Interviewer: The target is a response regulator receiver domain-containing protein from Alphaproteobacteria: MSQRVLIVEDEALIALDLSFCLEALGHEVVATAADSAEALSAAREGIDLAFVDLNLRDGPTGPALGEALARDWDATVIYLTANPRQVGSGVRGPVGILPKPYTEEVLAQAVRFAVSLRQGRSALPPPELRLLTGAATTLERAGRESRF

The starting design is a 94-residue minibinder: SLLRRLLRRFGPLQEIIDLFMEDEDKFDPTLEAFVRVIANFVLIVDEAKEEGEEITEEMEELYRRARRFLDETDNEEVKEFAAEVRRRYRRRRQ

Structure prediction before any mutation:
């Protein structure tokens, strides 16, 4: 159940707070990254989940970064953002968007949902999490693999 | 260990504590997040000390500053945020 987590967030306080929250939930935060280059470098160490803000130190690069993490490193990606409308309708790979601010309870529910998708199951997501097409794709692929 | 994970984050943690504690007059909507971060830091260091682990002089100084902030606060919101962190930490360690 412990997941290897990447946090992509350019505000150090928020990244630290999220790190403590995720570790309290039993997961390992393997890195925090403030921009795309740091995030891609960290992903090489192997990650299961990624939490990605849309506006980073290198600009509004989060949406494309989330797609790359899901596509190229097979990460289950949730966007965390004050500006959820900045995620385009054509984004593929990431499973959801959680608007800031969020409570620890809502975050915990979102994490459980993400983990369940990787296991071929679908726990109830928090109502605050806006689902993206990657949720269904992730669930379908994991379900086929778990049958064998 | 928790201490090893904390060491990985020490640089950013020190910067945040330095920034926030030197601007005491600034009320920030991120107060809850700040309190959670320093309360977790204090608890992790407390546990490491009880287990006899070595703490660098730099970490000890930062710990004392963080602990003083939590101990001397009159802000009821800060007290409540810190208490919540302590309850969650205790639960996790059981």
């Amino acid at each position: 159940m412990s997941q290897r987590v990447l946090i992509v967030e350019d505000e150090a306080l928020i990244a630290l707070d999220l790190s403590f929250c995720l570790e309290a939930l039993g997961h390992e935060v393997v890195a925090t990254a403030a921009d795309s280059a740091e995030a891609l470098s960290a992903a090489r160490e192997g990650i299961d989940l990624a939490f990605v803000d849309l506006n980073l130190r290198d600009g509004p690069t989060g949406p494309a970064l989330g797609e790359a993490l899901a596509r190229d490193w097979d990460a289950t990606v949730i966007y965390l953002t004050a500006n959820p409308r900045q995620v385009g309708s054509g984004v593929r790979g990431p499973v959801g968007i959680l608007p800031k601010p969020y409570t620890e309870e809502v975050l915990a529910q979102a994490v459980r949902f993400a983990v369940s998708l990787r296991q071929g199951r679908s726990a109830l997501p928090p109502p605050e999490l806006r689902l993206l097409t990657g949720a269904a794709t992730t669930l379908e692929r994991a379900g086929r693999e778990s049958r064998f | 260990s928790l201490l090893r994970r904390l060491l990985r984050r020490f640089g950013p943690l020190q910067e945040i504590i330095d920034l926030f504690m030197e601007d005491e007059d600034k009320f920030d909507p991120t107060l809850e997040a700040f309190v959670r971060v320093i309360a977790n830091f204090v608890l992790i260091v407390d546990e490491a000390k009880e287990e006899g682990e070595e703490i660098t002089e730099e970490m000890e100084e930062l710990y004392r500053r963080a602990r003083r902030f939590l101990d001397e606060t009159d802000n009821e919101e800060v007290k409540e945020f810190a208490a919540e962190v302590r309850r969650r930490y205790r639960r996790r360690r059981q």

Where do they meet?

Designer: Mainly along a target helix bearing hydrophobic L13, L16 and F20 and acidic D17 and E23, with Y102 and E104 nearby. Binder helices 1, 2 and 4 face this site. Every structure and binding effect here is computed, not measured.

Interviewer: Tell me whether F34→N/F41→V leaves binding better or worse.

Designer: Far worse, by prediction. On binder helix 2, F34 rests against target L13 and F41 grazes target F20. The variant has no reliable placement, so lost hydrophobic cover is only a plausible cause.

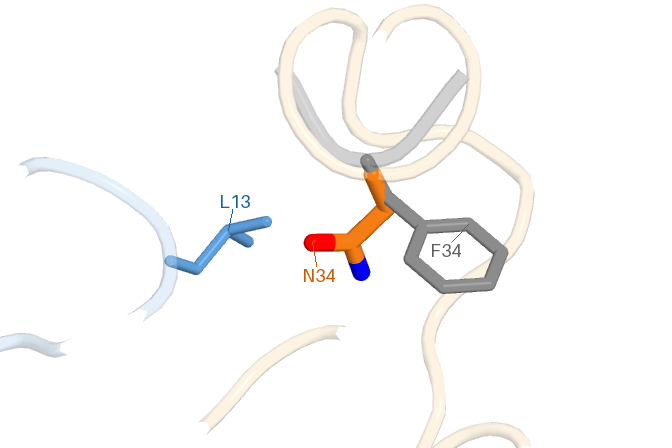
F34→N overlaid on the earlier pose beside target L13, with the old side chain gray, the new one orange and target residues blue. Each close-up shows one of several predicted models, with close polar atoms joined by dashes; the text follows the consensus of the predictions, so the two can differ.

Interviewer: Is R36→K a neutral change?

Designer: No, it's predicted to be detrimental. Binder R36, on helix 2, forms salt bridges with target D17 and E104, while lysine keeps only E104. Arginine's broader charged group probably reaches D17 more easily.

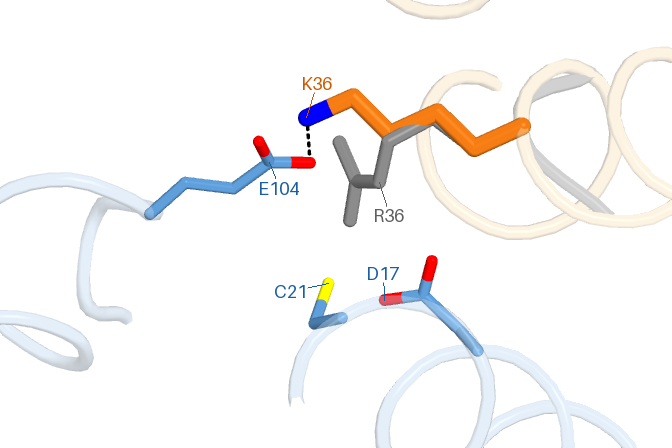
R36→K with target D17, C21 and E104.

Interviewer: Might A33→S/R36→K/R88→K bind more poorly?

Designer: Yes, much poorer binding is expected. Binder A33 sits against target L13 and D17, and R88, on helix 4, pairs with target E104. No dependable pose emerges. R36→K already hurts alone, but I can't apportion the further loss.

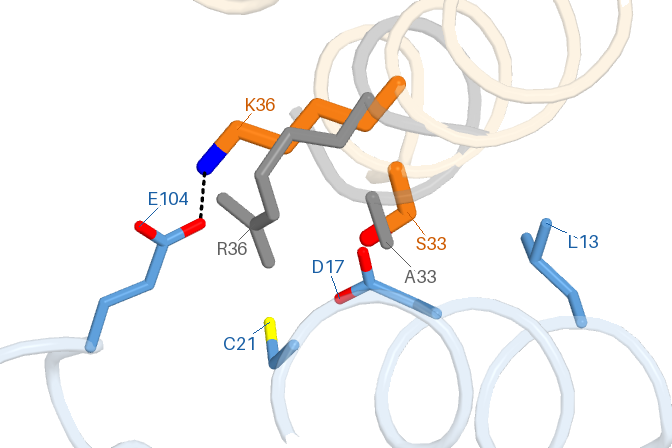
R36→K and A33→S with target L13, D17, C21 and E104.

Interviewer: Should L6→W/I16→M/R36→H be avoided?

Designer: Yes, predicted binding drops steeply. On binder helix 1, L6 brushes target F20 and I16 meets target A12 and L13. The new pose is uncertain, though a short, mostly uncharged histidine seems unlikely to sustain R36's salt bridges.

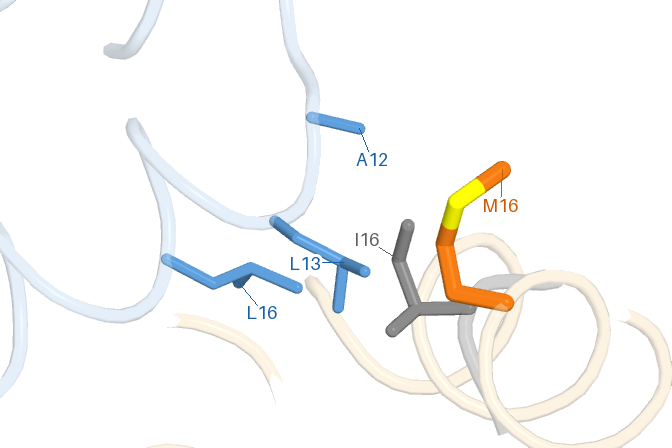
I16→M with target A12, L13 and L16.

Interviewer: Rate A33→M/L70→F as positive, negative or null for affinity.

Designer: Positive in the model, so this becomes the running best. Methionine keeps alanine's contacts with target L13 and D17 and extends to I14 and Y102. Binder P12 and L13 gain packing on target L16 and F20 respectively, although binder R36 loses target E104. Methionine's reach is an appealing explanation, since position 70, on helix 3, has no lasting target contact, but neither replacement is tested alone.

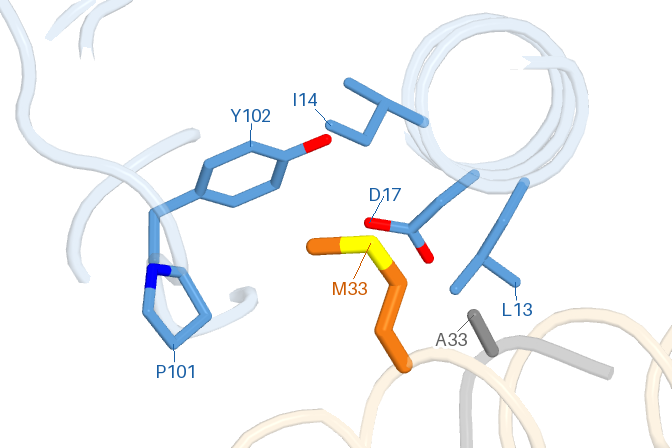
A33→M with target L13, I14, D17, P101 and Y102.

Interviewer: Does E32→F/M33→I bind better or worse than the running best?

Designer: Worse, the prediction says. Binder position 32 makes no persistent contact either way. Isoleucine, shorter and branched, gives up target I14 and Y102. The recent packing gains of binder P12 and L13 vanish too, and the return of R36's bridge to target E104 evidently doesn't compensate.

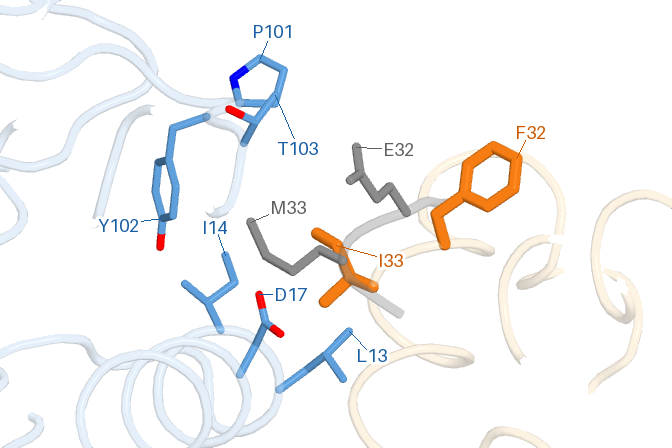
M33→I and E32→F with target L13, I14, D17 and Y102.

Interviewer: Is I16→V neutral for binding?

Designer: Yes, it's modelled as neutral, and isn't adopted here. Both side chains touch target A12, L13 and L16, so isoleucine's extra carbon seems dispensable.

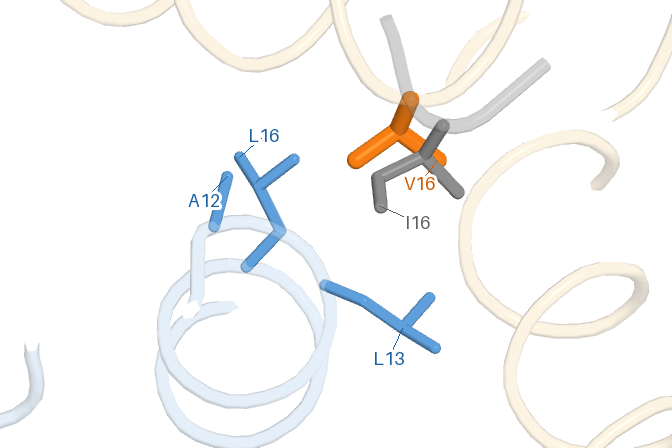
I16→V with target A12, L13 and L16.

Interviewer: Would you expect F20→Y to weaken binding?

Designer: No, predicted binding is similar, and the running best stays. Binder F20, in a loop, now has no stable contact. Tyrosine picks up target L13, but binder L13 loses target F20, perhaps an even trade.

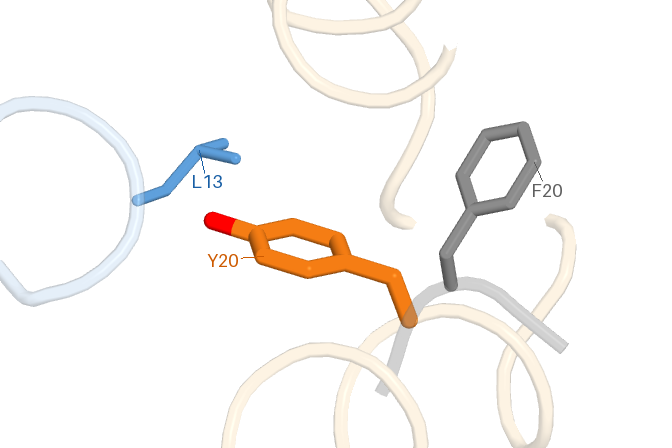
F20→Y beside target L13.

Interviewer: Should we avoid R9→L/P29→A/F34→Y?

Designer: Yes, computed binding drops, and the pose shifts. On binder helix 1, leucine keeps R9's contact with target L16 and adds A12, but cannot form the salt bridge to E23. Binder Y34 loses target L13, while A29 newly meets target P101, Y102 and T103. Gains on that flank apparently don't repay weaker packing along the main target helix.

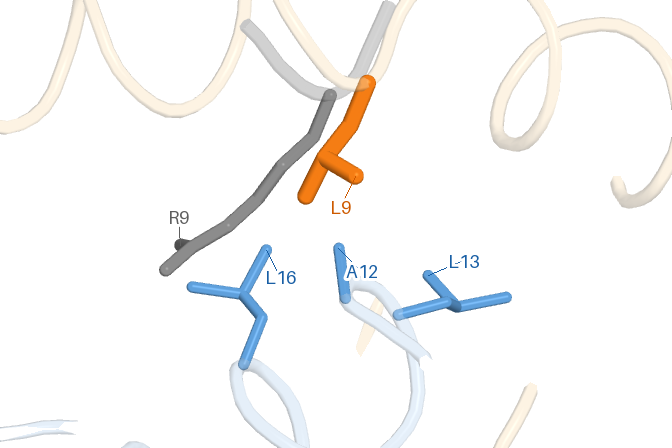
R9→L with target A12, L13 and L16, the old binder overlaid on the new pose.

Interviewer: How do you rate P12→A/I16→V/M21→A for affinity?

Designer: Positive, by prediction, and all three carry forward. Binder A12 touches target L16 as proline did, V16 keeps isoleucine's partners, and loop position 21 has no regular contact. Binder L6 even loses target F20, so contacts don't explain the gain. I16→V was neutral alone, which points to the others; alanine may steady helix 1 better than proline.

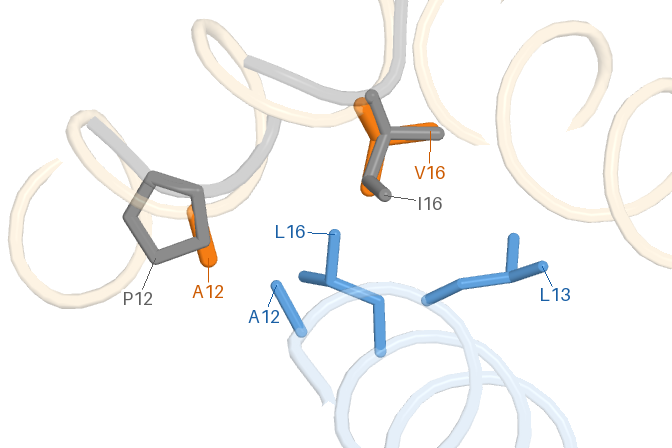
I16→V and P12→A with target A12, L13 and L16.

Interviewer: Tell me whether V37→T is better or worse than the running best.

Designer: Far worse in the model. Binder V37, on helix 2, nestles among target L13, L16, D17 and F20. Threonine loses D17 and, though similar in shape, puts a hydroxyl in largely hydrophobic surroundings. That probably outweighs binder R36's new hydrogen bond to the target Y102 backbone.

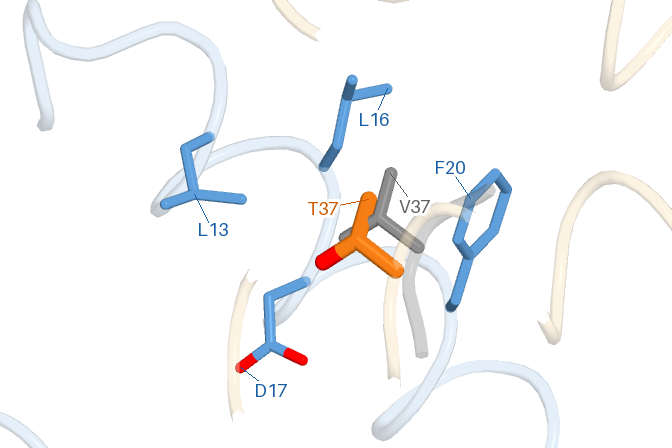
V37→T with target L13, L16, D17 and F20.

Interviewer: Is L13→K/T30→D neutral?

Designer: No, it's predicted to be very detrimental. Binder L13, on helix 1, covers target L16 and F20, while T30 has no consistent partner. The variant docks differently, with K13 just grazing target N55 and D30 target P101. A charge probably suits the hydrophobic patch poorly, though the replacements aren't separated.

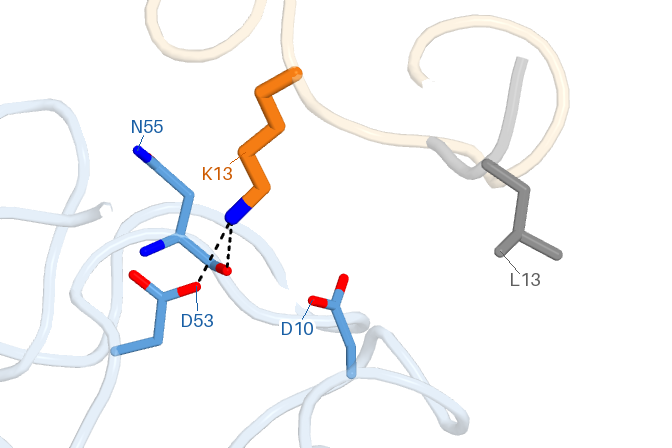
L13→K with target D10, D53 and N55, the old binder overlaid on the new pose.

Interviewer: Might L6→I/V16→A/R88→K bind more poorly?

Designer: Yes, far poorer binding is expected. Binder position 6 still skims target F20, and K88 keeps the salt bridge to target E104 but not arginine's packing. Alanine at 16 retains only target L13, losing A12 and L16, so it may be too small. Binder A12 and L13 also lose packing, and R8 loses its hydrogen bond to the target V29 backbone.

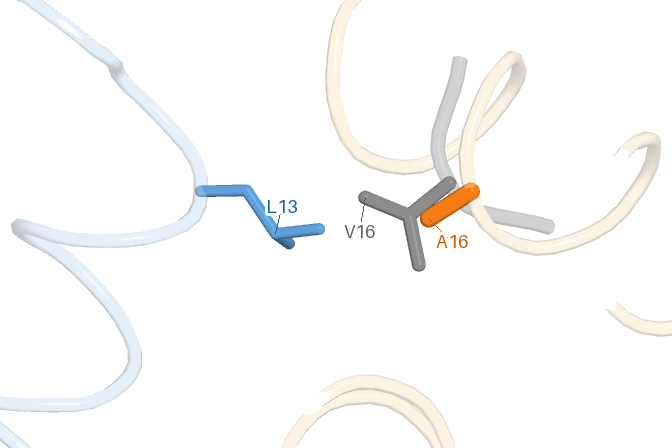
V16→A beside target L13, the old binder overlaid on the new pose.

Interviewer: Should R9→N/V16→I/M33→L be avoided?

Designer: Yes, predicted binding falls sharply. Binder N9 keeps target L16 but loses the E23 salt bridge, L33 no longer reaches target Y102, and I16 holds only target L13. The same contacts of binder R8, A12 and L13 disappear again. Isoleucine at 16 matched valine earlier, so I suspect the other replacements more.

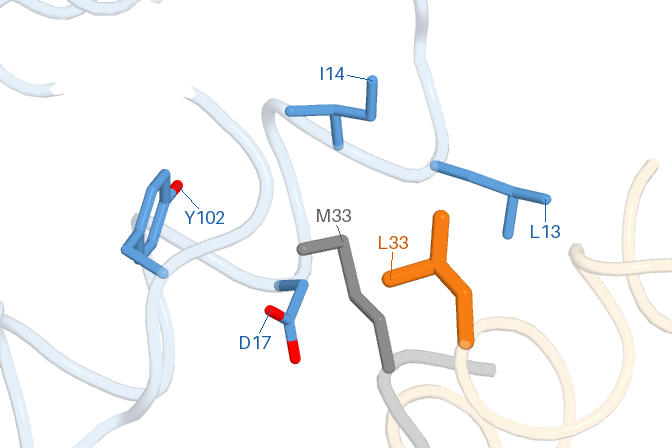
M33→L with target L13, I14, D17 and Y102.

Interviewer: Rate F81→K for affinity.

Designer: Positive, as computed, and it is kept. Neither residue at this binder helix 4 position contacts the target steadily, so the contacts offer no explanation. Added positive charge might suit the acidic site, but that is conjecture.

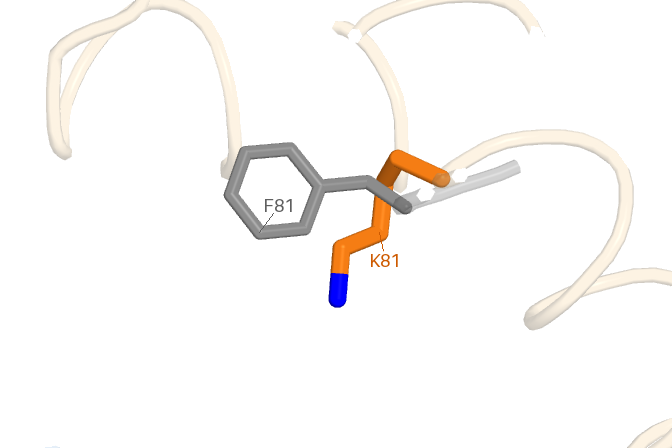
F81→K, with no target residue close enough to be drawn.

Interviewer: Which design is best overall?

Designer: That last one, carrying P12→A/I16→V/M21→A/A33→M/L70→F/F81→K. It is predicted to bind far better than the start, with a confidently modelled interface: SLLRRLLRRFGALQEVIDLFAEDEDKFDPTLEMFVRVIANFVLIVDEAKEEGEEITEEMEELYRRARRFFDETDNEEVKEKAAEVRRRYRRRRQ

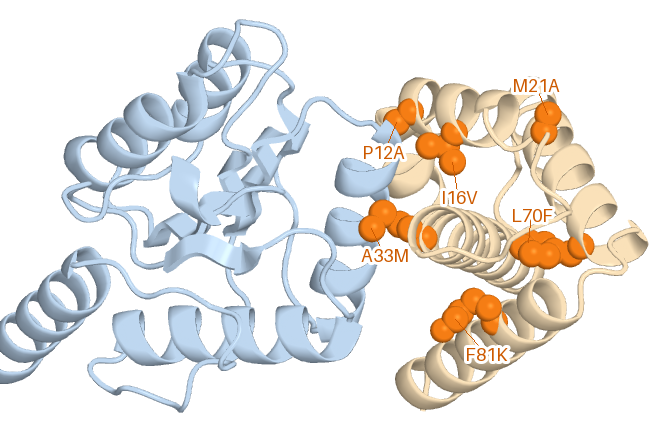
The final complex, target pale blue and binder pale orange, with side chains that differ from the start as orange spheres.

Interviewer: What does this target want from a binder?

Designer: The predictions favor hydrophobic cover over target L13, L16 and F20: binder V37 at the center, L13 and F34 alongside, valine or isoleucine at 16, and methionine at 33 reaching target I14 and Y102. Around that, they favor arginines facing acids: binder R36 to target D17, R9 to E23 and R88 to E104.

They most clearly disfavor threonine at binder 37 and lysine at 36, each tried alone. With less certainty, because the replacements come in groups, they argue against polar residues at 13 or 34, alanine at 16, shorter side chains at 33 and losing the charge at 9.